# Side-chain changes in a minibinder for a FAS1-like dehydratase domain

The target is a bacterial FAS1-like dehydratase domain-containing protein.

Target sequence: MDELTFSEEVKGKWGEWIEEDFCSKDVERFLLAIREENIDEYIKNKIIPPTFFTCFRKGRPDHGVKGFRTFLHAEQEYEFFSFPDYGERIRYRTRVADIYEKVSKRTGRKMVFVVFETEYYSVRDGRLLCIAKATLVFM

Starting binder: MTIKIKFRYDPDKKAWKVKVSVKIGDEEIVIAEKTVKKASLLQKAINPYAGKPILAALKKLKKKQNS

Predicted complex (target, then binder):
């Protein structure tokens, strides 16, 4: 018998720093994969499509939730302060920013919410690029 | 000035709500809002043609960081 459990001890602890780079071909491949209709405008103006940041997902700490049967990616939020140049090296790290439970109004079942927060910085000049939050719901 | 993008899944409707806004100081201005049925359509929902203000905002932000 599996019980849905979690610990607040994971809250606030950063995972390791990850460094990655990318090039224009990575951006073009991403745009093609999502069937973007304005690829030429992105490439010509060297604009990063915002959802390209989903490619930078390494280093997430363990959330520690046990006993779940499934989970749902309920919410994703990005706040962009700056964008990297094509080819710029990026460093980022992730923490469990929040973890808590709720009882479903519809089913009466316990749910555990995990909010991952990732901060993205430029290696070149240290500027903040993006803060991303992903909310997963375990049930 | 920052750009905020939020995707929220509604399991009752089995659909994603997509919101794009621009923050200037304390003000937040929604420049695009859409609902899509598939996760693969999330970036398309903020597609510059359907949301010209989004691409314009991205271009302006890019110019600012290069100045």
């Amino acid at each position: 018998m599996d019980e849905l459990t979690f610990s607040e001890e994971v809250k606030g602890k950063w995972g390791e720093w990850i460094e990655e780079d990318f090039c224009s071909k990575d951006v073009e491949r991403f745009l093609l994969a999502i069937r973007e209709e304005n690829i030429d405008e992105y490439i010509k103006n060297k604009i990063i499509p915002p959802t390209f940041f989903t490619c930078f997902r390494k280093g997430r700490p363990d959330h520690g939730v046990k006993g779940f049967r499934t989970f749902l990616h309920a919410e994703q939020e990005y706040e962009f302060f700056s964008f990297p140049d094509y080819g710029e090296r990026i460093r980022y790290r992730t923490r469990v920013a929040d973890i808590y439970e709720k009882v479903s109004k519809r089913t009466g079942r316990k749910m555990v919410f995990v909010v991952f927060e990732t901060e993205y910085y430029s290696v070149r000049d240290g500027r903040l690029l993006c803060i991303a939050k992903a909310t997963l719901v375990f049930m | 000035m920052t750009i905020k993008i939020k995707f929220r899944y509604d399991p009752d409707k089995k659909a994603w709500k997509v919101k794009v806004s621009v923050k200037i100081g304390d003000e937040e201005i929604v420049i695009a809002e859409k609902t899509v049925k598939k996760a693969s359509l999330l970036q398309k929902a903020i597609n510059p043609y359907a949301g010209k203000p989004i691409l314009a905002a991205l271009k302006k932000l890019k110019k600012k960081q290069n100045s």

All structures and binding outcomes here come from computational predictions of each variant's interface, not from measurements.

## Y49A + L61F

The binder's loop residue Y49 rests against target N38, and L61 in helix 2 against target F83. In the starting design, these changes seem inconsequential for predicted binding. A49 loses steady contact while F61 spreads over target F81, S82 and F83, so loss and gain may cancel. The starting design remains the current lead.

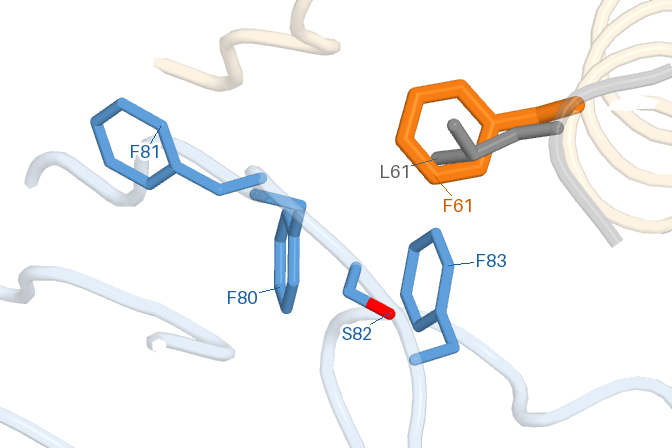
L61F beside target F80 to F83, with the old side chain gray, the new one orange and target residues blue. Dashes in these pictures mark polar contacts in a single prediction; a bond that most other predictions lack is treated as absent in the text.

## K23M + Q43M

K23 in binder strand 2 forms a salt bridge with target E79, and Q43 in helix 1 touches target I34 and T51. Computationally, this variant binds comparably to the current lead and is set aside. M23 only grazes E79 and M43 moves to target T54, suggesting that the bridge is dispensable.

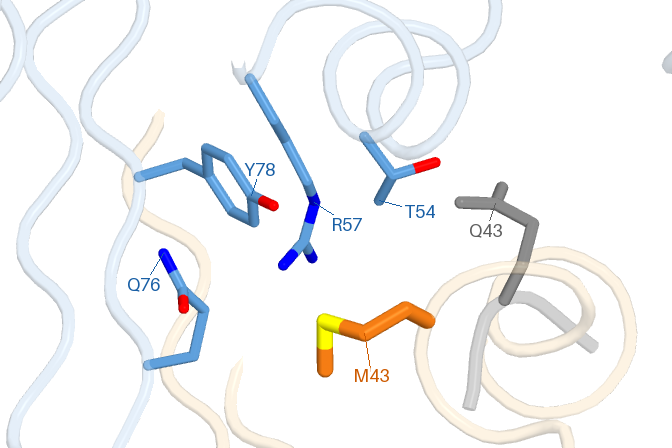
Q43M near target T54, R57, Q76 and Y78, with the old binder superimposed on the new pose.

## L55R + L58K

In binder helix 2, L55 meets target E41, and L58 covers target I47, P50 and F83. The variant is predicted to bind less strongly and is dropped. Neither new residue holds a steady contact, and the binder shifts, separating its L61 from F83. Charged side chains likely suit this largely hydrophobic patch poorly.

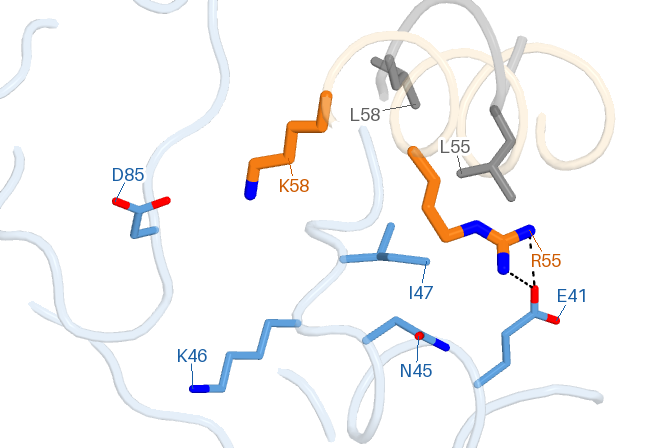
L55R and L58K near target E41, I47 and D85, with the old binder superimposed on the new pose.

## Y49L + Q65N

Binder Y49 touches target N38, while Q65 in helix 2 hydrogen-bonds to target S82 and the F83 backbone. The pair is predicted to be neutral for binding and is not kept. L49 loses steady contact, but N65 retains the S82 bond, so the shorter amide may suffice.

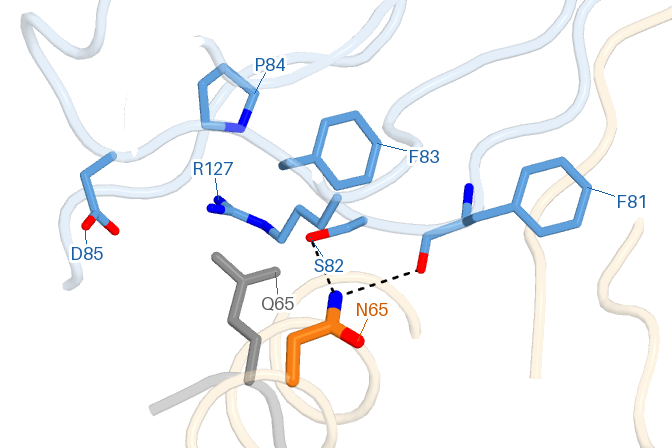
Q65N beside target S82, F83 and their neighbors.

## F7H + N47P

F7 in binder strand 1 touches target T51, Q76 and Y78, and loop residue N47 hydrogen-bonds to target E36. Applied to the current lead, these changes leave modelled binding about level and are not adopted. P47 merely brushes target I34. H7 loses some packing but preserves the backbone pairing with Q76, which may explain the tolerance.

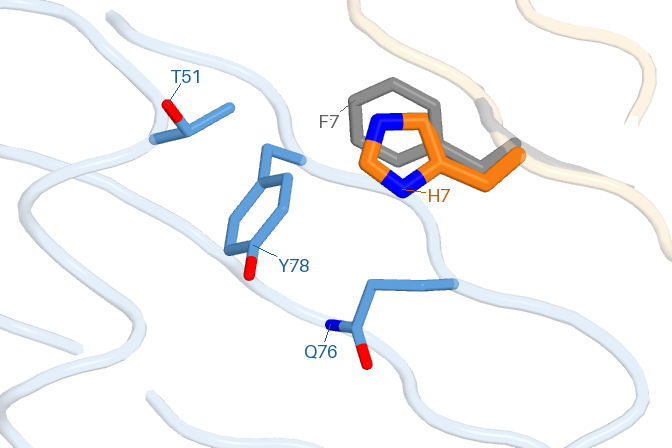
F7H beside target T51, Q76 and Y78.

## K6T + Y49K

K6 in binder strand 1 forms a salt bridge with target E75, and Y49 lies against target N38. Predicted binding after the changes is about the same, so the current lead stands. T6 still touches E75, while K49 finds no steady partner. Neither lost interaction appears essential in this design.

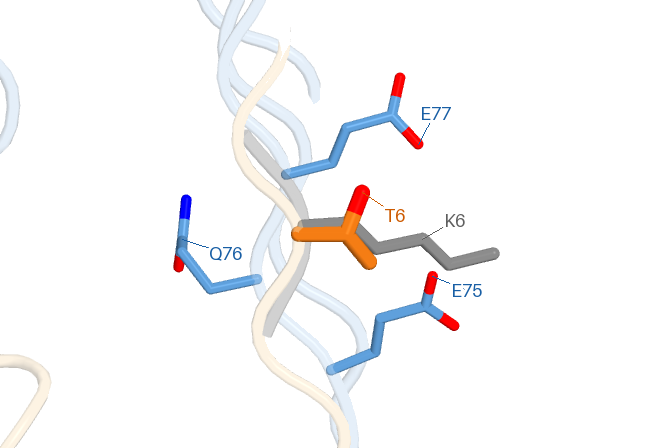
K6T beside target E75, Q76 and E77.

## Q43R + N47S

Binder Q43 sits against target I34 and T51, and N47 bonds to target E36. Together, the changes appear favorable to predicted binding, and this variant becomes the current lead. Both positions keep their partners, while R43 also reaches target F30 and S47 adds a hydrogen bond to target Y42. Arginine's longer reach, serine's compact hydroxyl or both could be responsible.

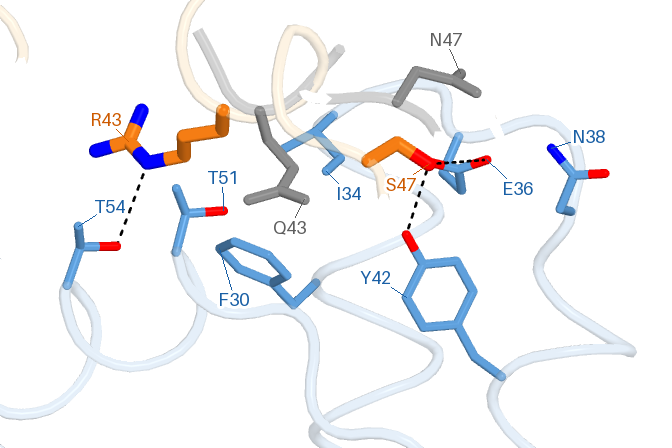
Q43R and N47S among target F30, I34, E36, Y42 and T51.

## I5V + L58Y

I5 in binder strand 1 touches target P50 and F80, and L58 touches target P50 and F83. Computationally, the variant binds better than the current lead and replaces it. V5 keeps its backbone pairing with target Y78 and nestles against Y78 and F80, binder I3 gains packing against F80, and Y58 lies on F83. A smaller strand residue and a larger helix residue may fit these aromatic rings better together.

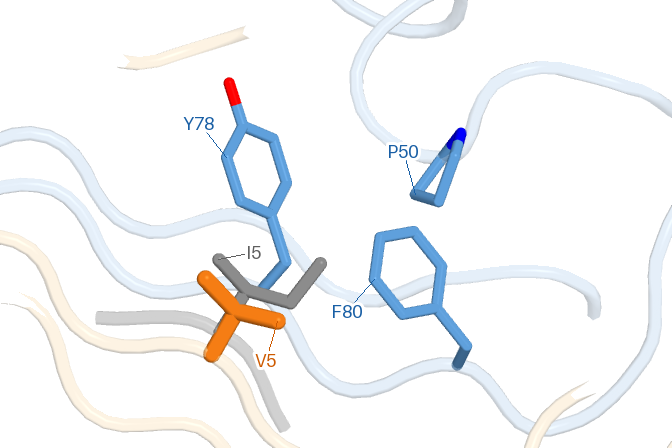
I5V beside target P50, Y78 and F80.

## L41S + Y58L

L41 in binder helix 1 has no steady target partner, whereas Y58 rests on target F83. This variant is expected to bind far less strongly and is discarded. S41 stays off the interface, and L58 touches target I47, P50 and F83. Binder P48 and Y49 lose target P50 and I47 respectively, so the loop may sit less well.

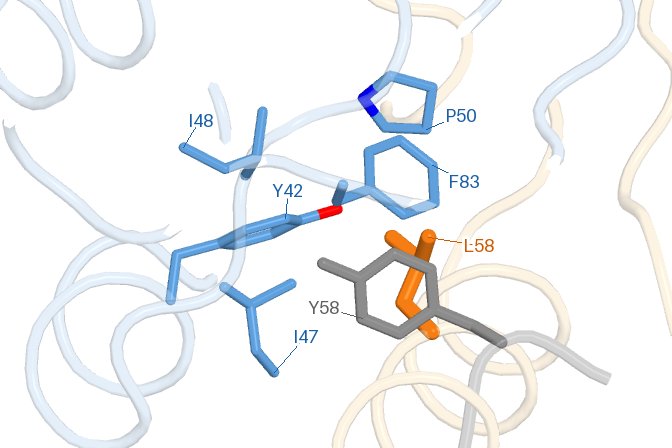
Y58L among target Y42, I47, I48, P50 and F83.

## V5I + K44F

Binder V5 contacts target Y78 and F80. K44 in helix 1 bonds to the backbone of target R35 and forms a salt bridge with target E37. The changes are predicted to be detrimental and are not kept. I5 retains F80, but F44 makes no steady contact, and binder R43 leaves target F30 and T51. Losing lysine's polar interactions is a plausible cause.

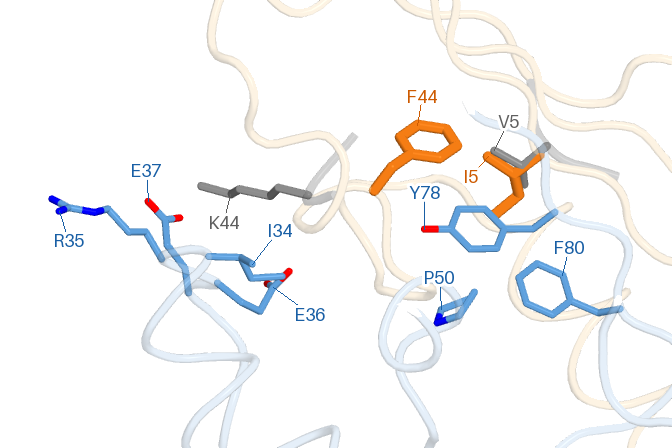
V5I and K44F with target R35, E37, Y78 and F80.

## T35I + K44I

T35 in binder strand 3 makes no steady target contact, while K44 holds target R35 and E37. In the model, these changes disfavor binding, and the current lead stays. I35 remains unengaged and I44 only skims target I34. A second hydrophobic replacement at 44 strengthens the inference that this acidic target loop prefers a positive hydrogen-bond donor.

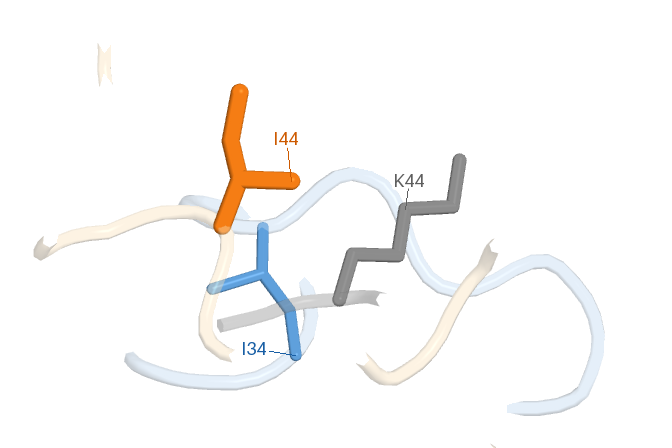
K44I near target I34, with the old binder superimposed on the new pose.

## K6S + Y58L

Binder K6 pairs with target E75, and Y58 with target F83. Predicted binding after these changes is much weaker, and both are dropped. S6 trades the salt bridge for contact with target E77. L58 touches more target residues, yet binder I3 and V5 lose packing against target F80 and Y78 respectively. Since K6T was tolerated earlier, suspicion falls mainly on position 58.

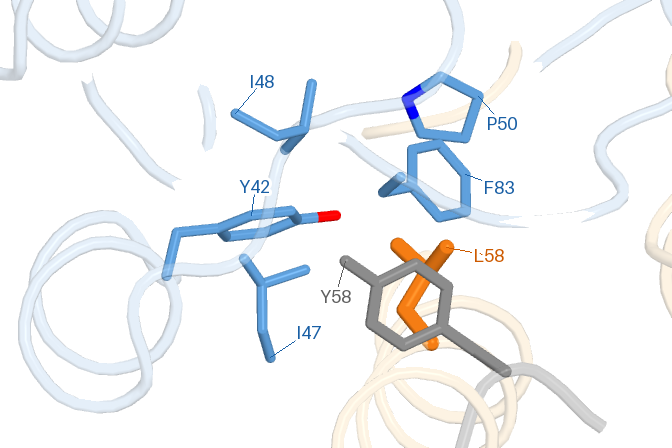
Y58L beside target Y42, I47, P50 and F83.

## T2S + Y58L

T2 in binder strand 1 hydrogen-bonds to target E79 and touches target F80 and F81, while Y58 meets target F83. The pair seems strongly unfavorable to modelled binding and is rejected. S2 keeps all but the F80 contact, L58 again reaches target I47 and P50, and binder I3 and V5 again lose packing. Three large losses sharing Y58L implicate the tyrosine, perhaps as a support for neighboring packing, although none of these variants changes it alone.

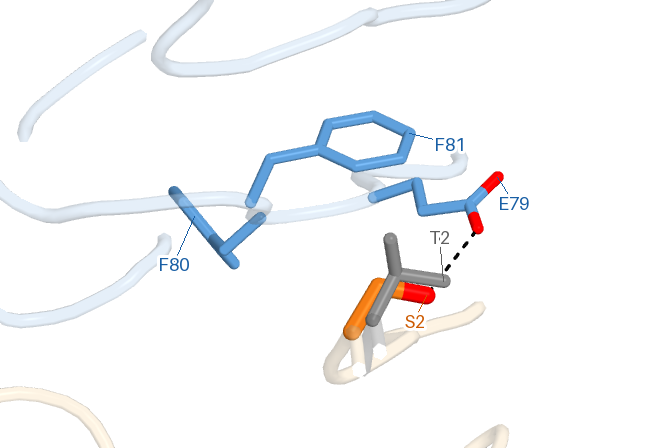
T2S beside target E79, F80 and F81.

## Y9H + I46E

Y9 in binder strand 1 covers target L72 and A74, and I46 in helix 1 touches target P50 and T51. Computationally, the variant binds far more weakly than the current lead, which is retained. H9 keeps its backbone bond to A74 but loses L72, and E46 has no steady contact. The smaller ring and the new charge likely both sacrifice nonpolar packing.

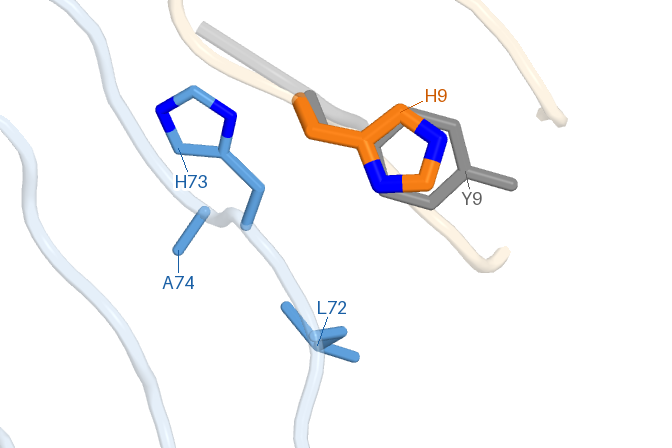
Y9H beside target L72, H73 and A74.

## Y58M + L61A

Binder Y58 touches target F83, and L61 spans target F80, F81 and F83. The variant is expected to bind much less strongly and is not carried forward. M58 still reaches F83, but A61 loses all three rings. Alanine is presumably too short, though removing the tyrosine may also contribute.

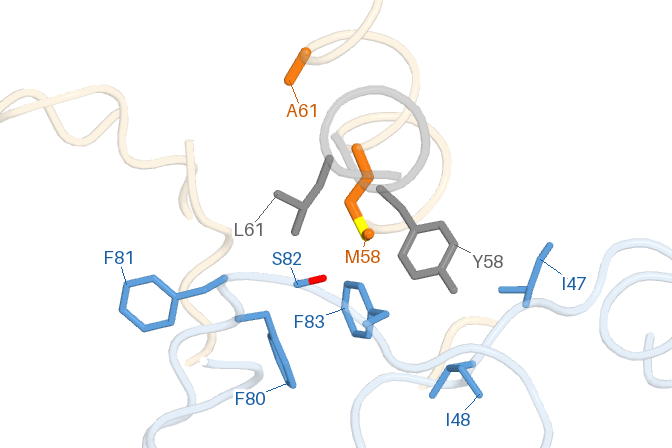
Y58M and L61A near target I47, F80, F81 and F83.

## F7D + R43L

Binder F7 lies against target Q76 and Y78, and R43 against target F30, I34 and T51. The changes are predicted to be highly detrimental, leaving the current lead in place. D7 keeps its backbone pairing but loses Y78, L43 loses F30, and binder S47 and P48 release target Y42. A carboxylate beside an aromatic surface and a shorter reach at 43 could each be costly.

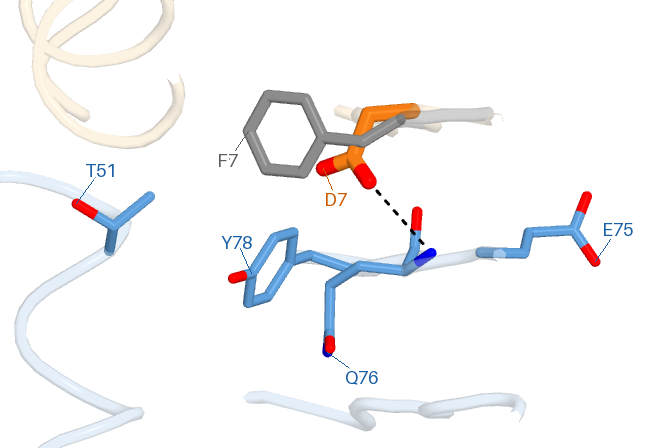
F7D beside target T51, E75, Q76 and Y78.

## The final design: I5V + Q43R + N47S + L58Y

The best design carries these four changes and is predicted to bind far better than the starting binder.

Final sequence: MTIKVKFRYDPDKKAWKVKVSVKIGDEEIVIAEKTVKKASLLRKAISPYAGKPILAAYKKLKKKQNS

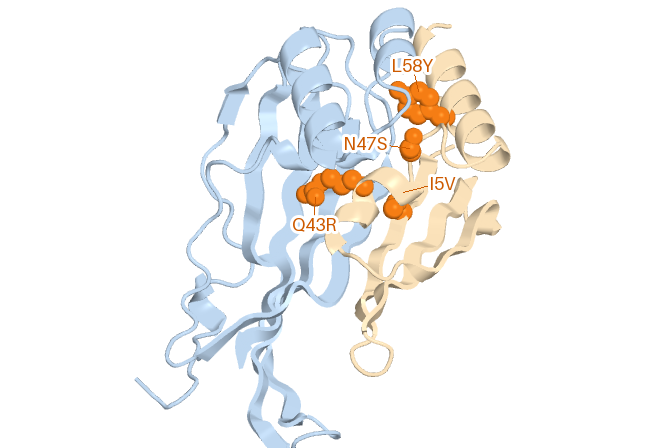
The final complex, with the target pale blue, the binder pale orange and side chains that differ from the start as orange spheres.

The predictions favor a binder strand whose positions 3, 5, 7 and 9 pair with the backbone of target F80, Y78, Q76 and A74, with a compact hydrophobic residue at 5 and rings at 7 and 9. Against target F83 and its neighbors, they favor tyrosine at binder 58 and a sizeable hydrophobic residue at 61. In helix 1 and the following loop, they favor arginine at 43 reaching target F30, lysine at 44 facing target E37, a nonpolar residue at 46, and serine at 47 bridging target E36 and Y42.

Because changes always come in pairs, these individual preferences are inferences. The predictions argue against acids at binder 7 and 46, hydrophobic residues at 44, alanine at 61, and leucine, methionine or lysine at 58, even where a replacement touches more of the target.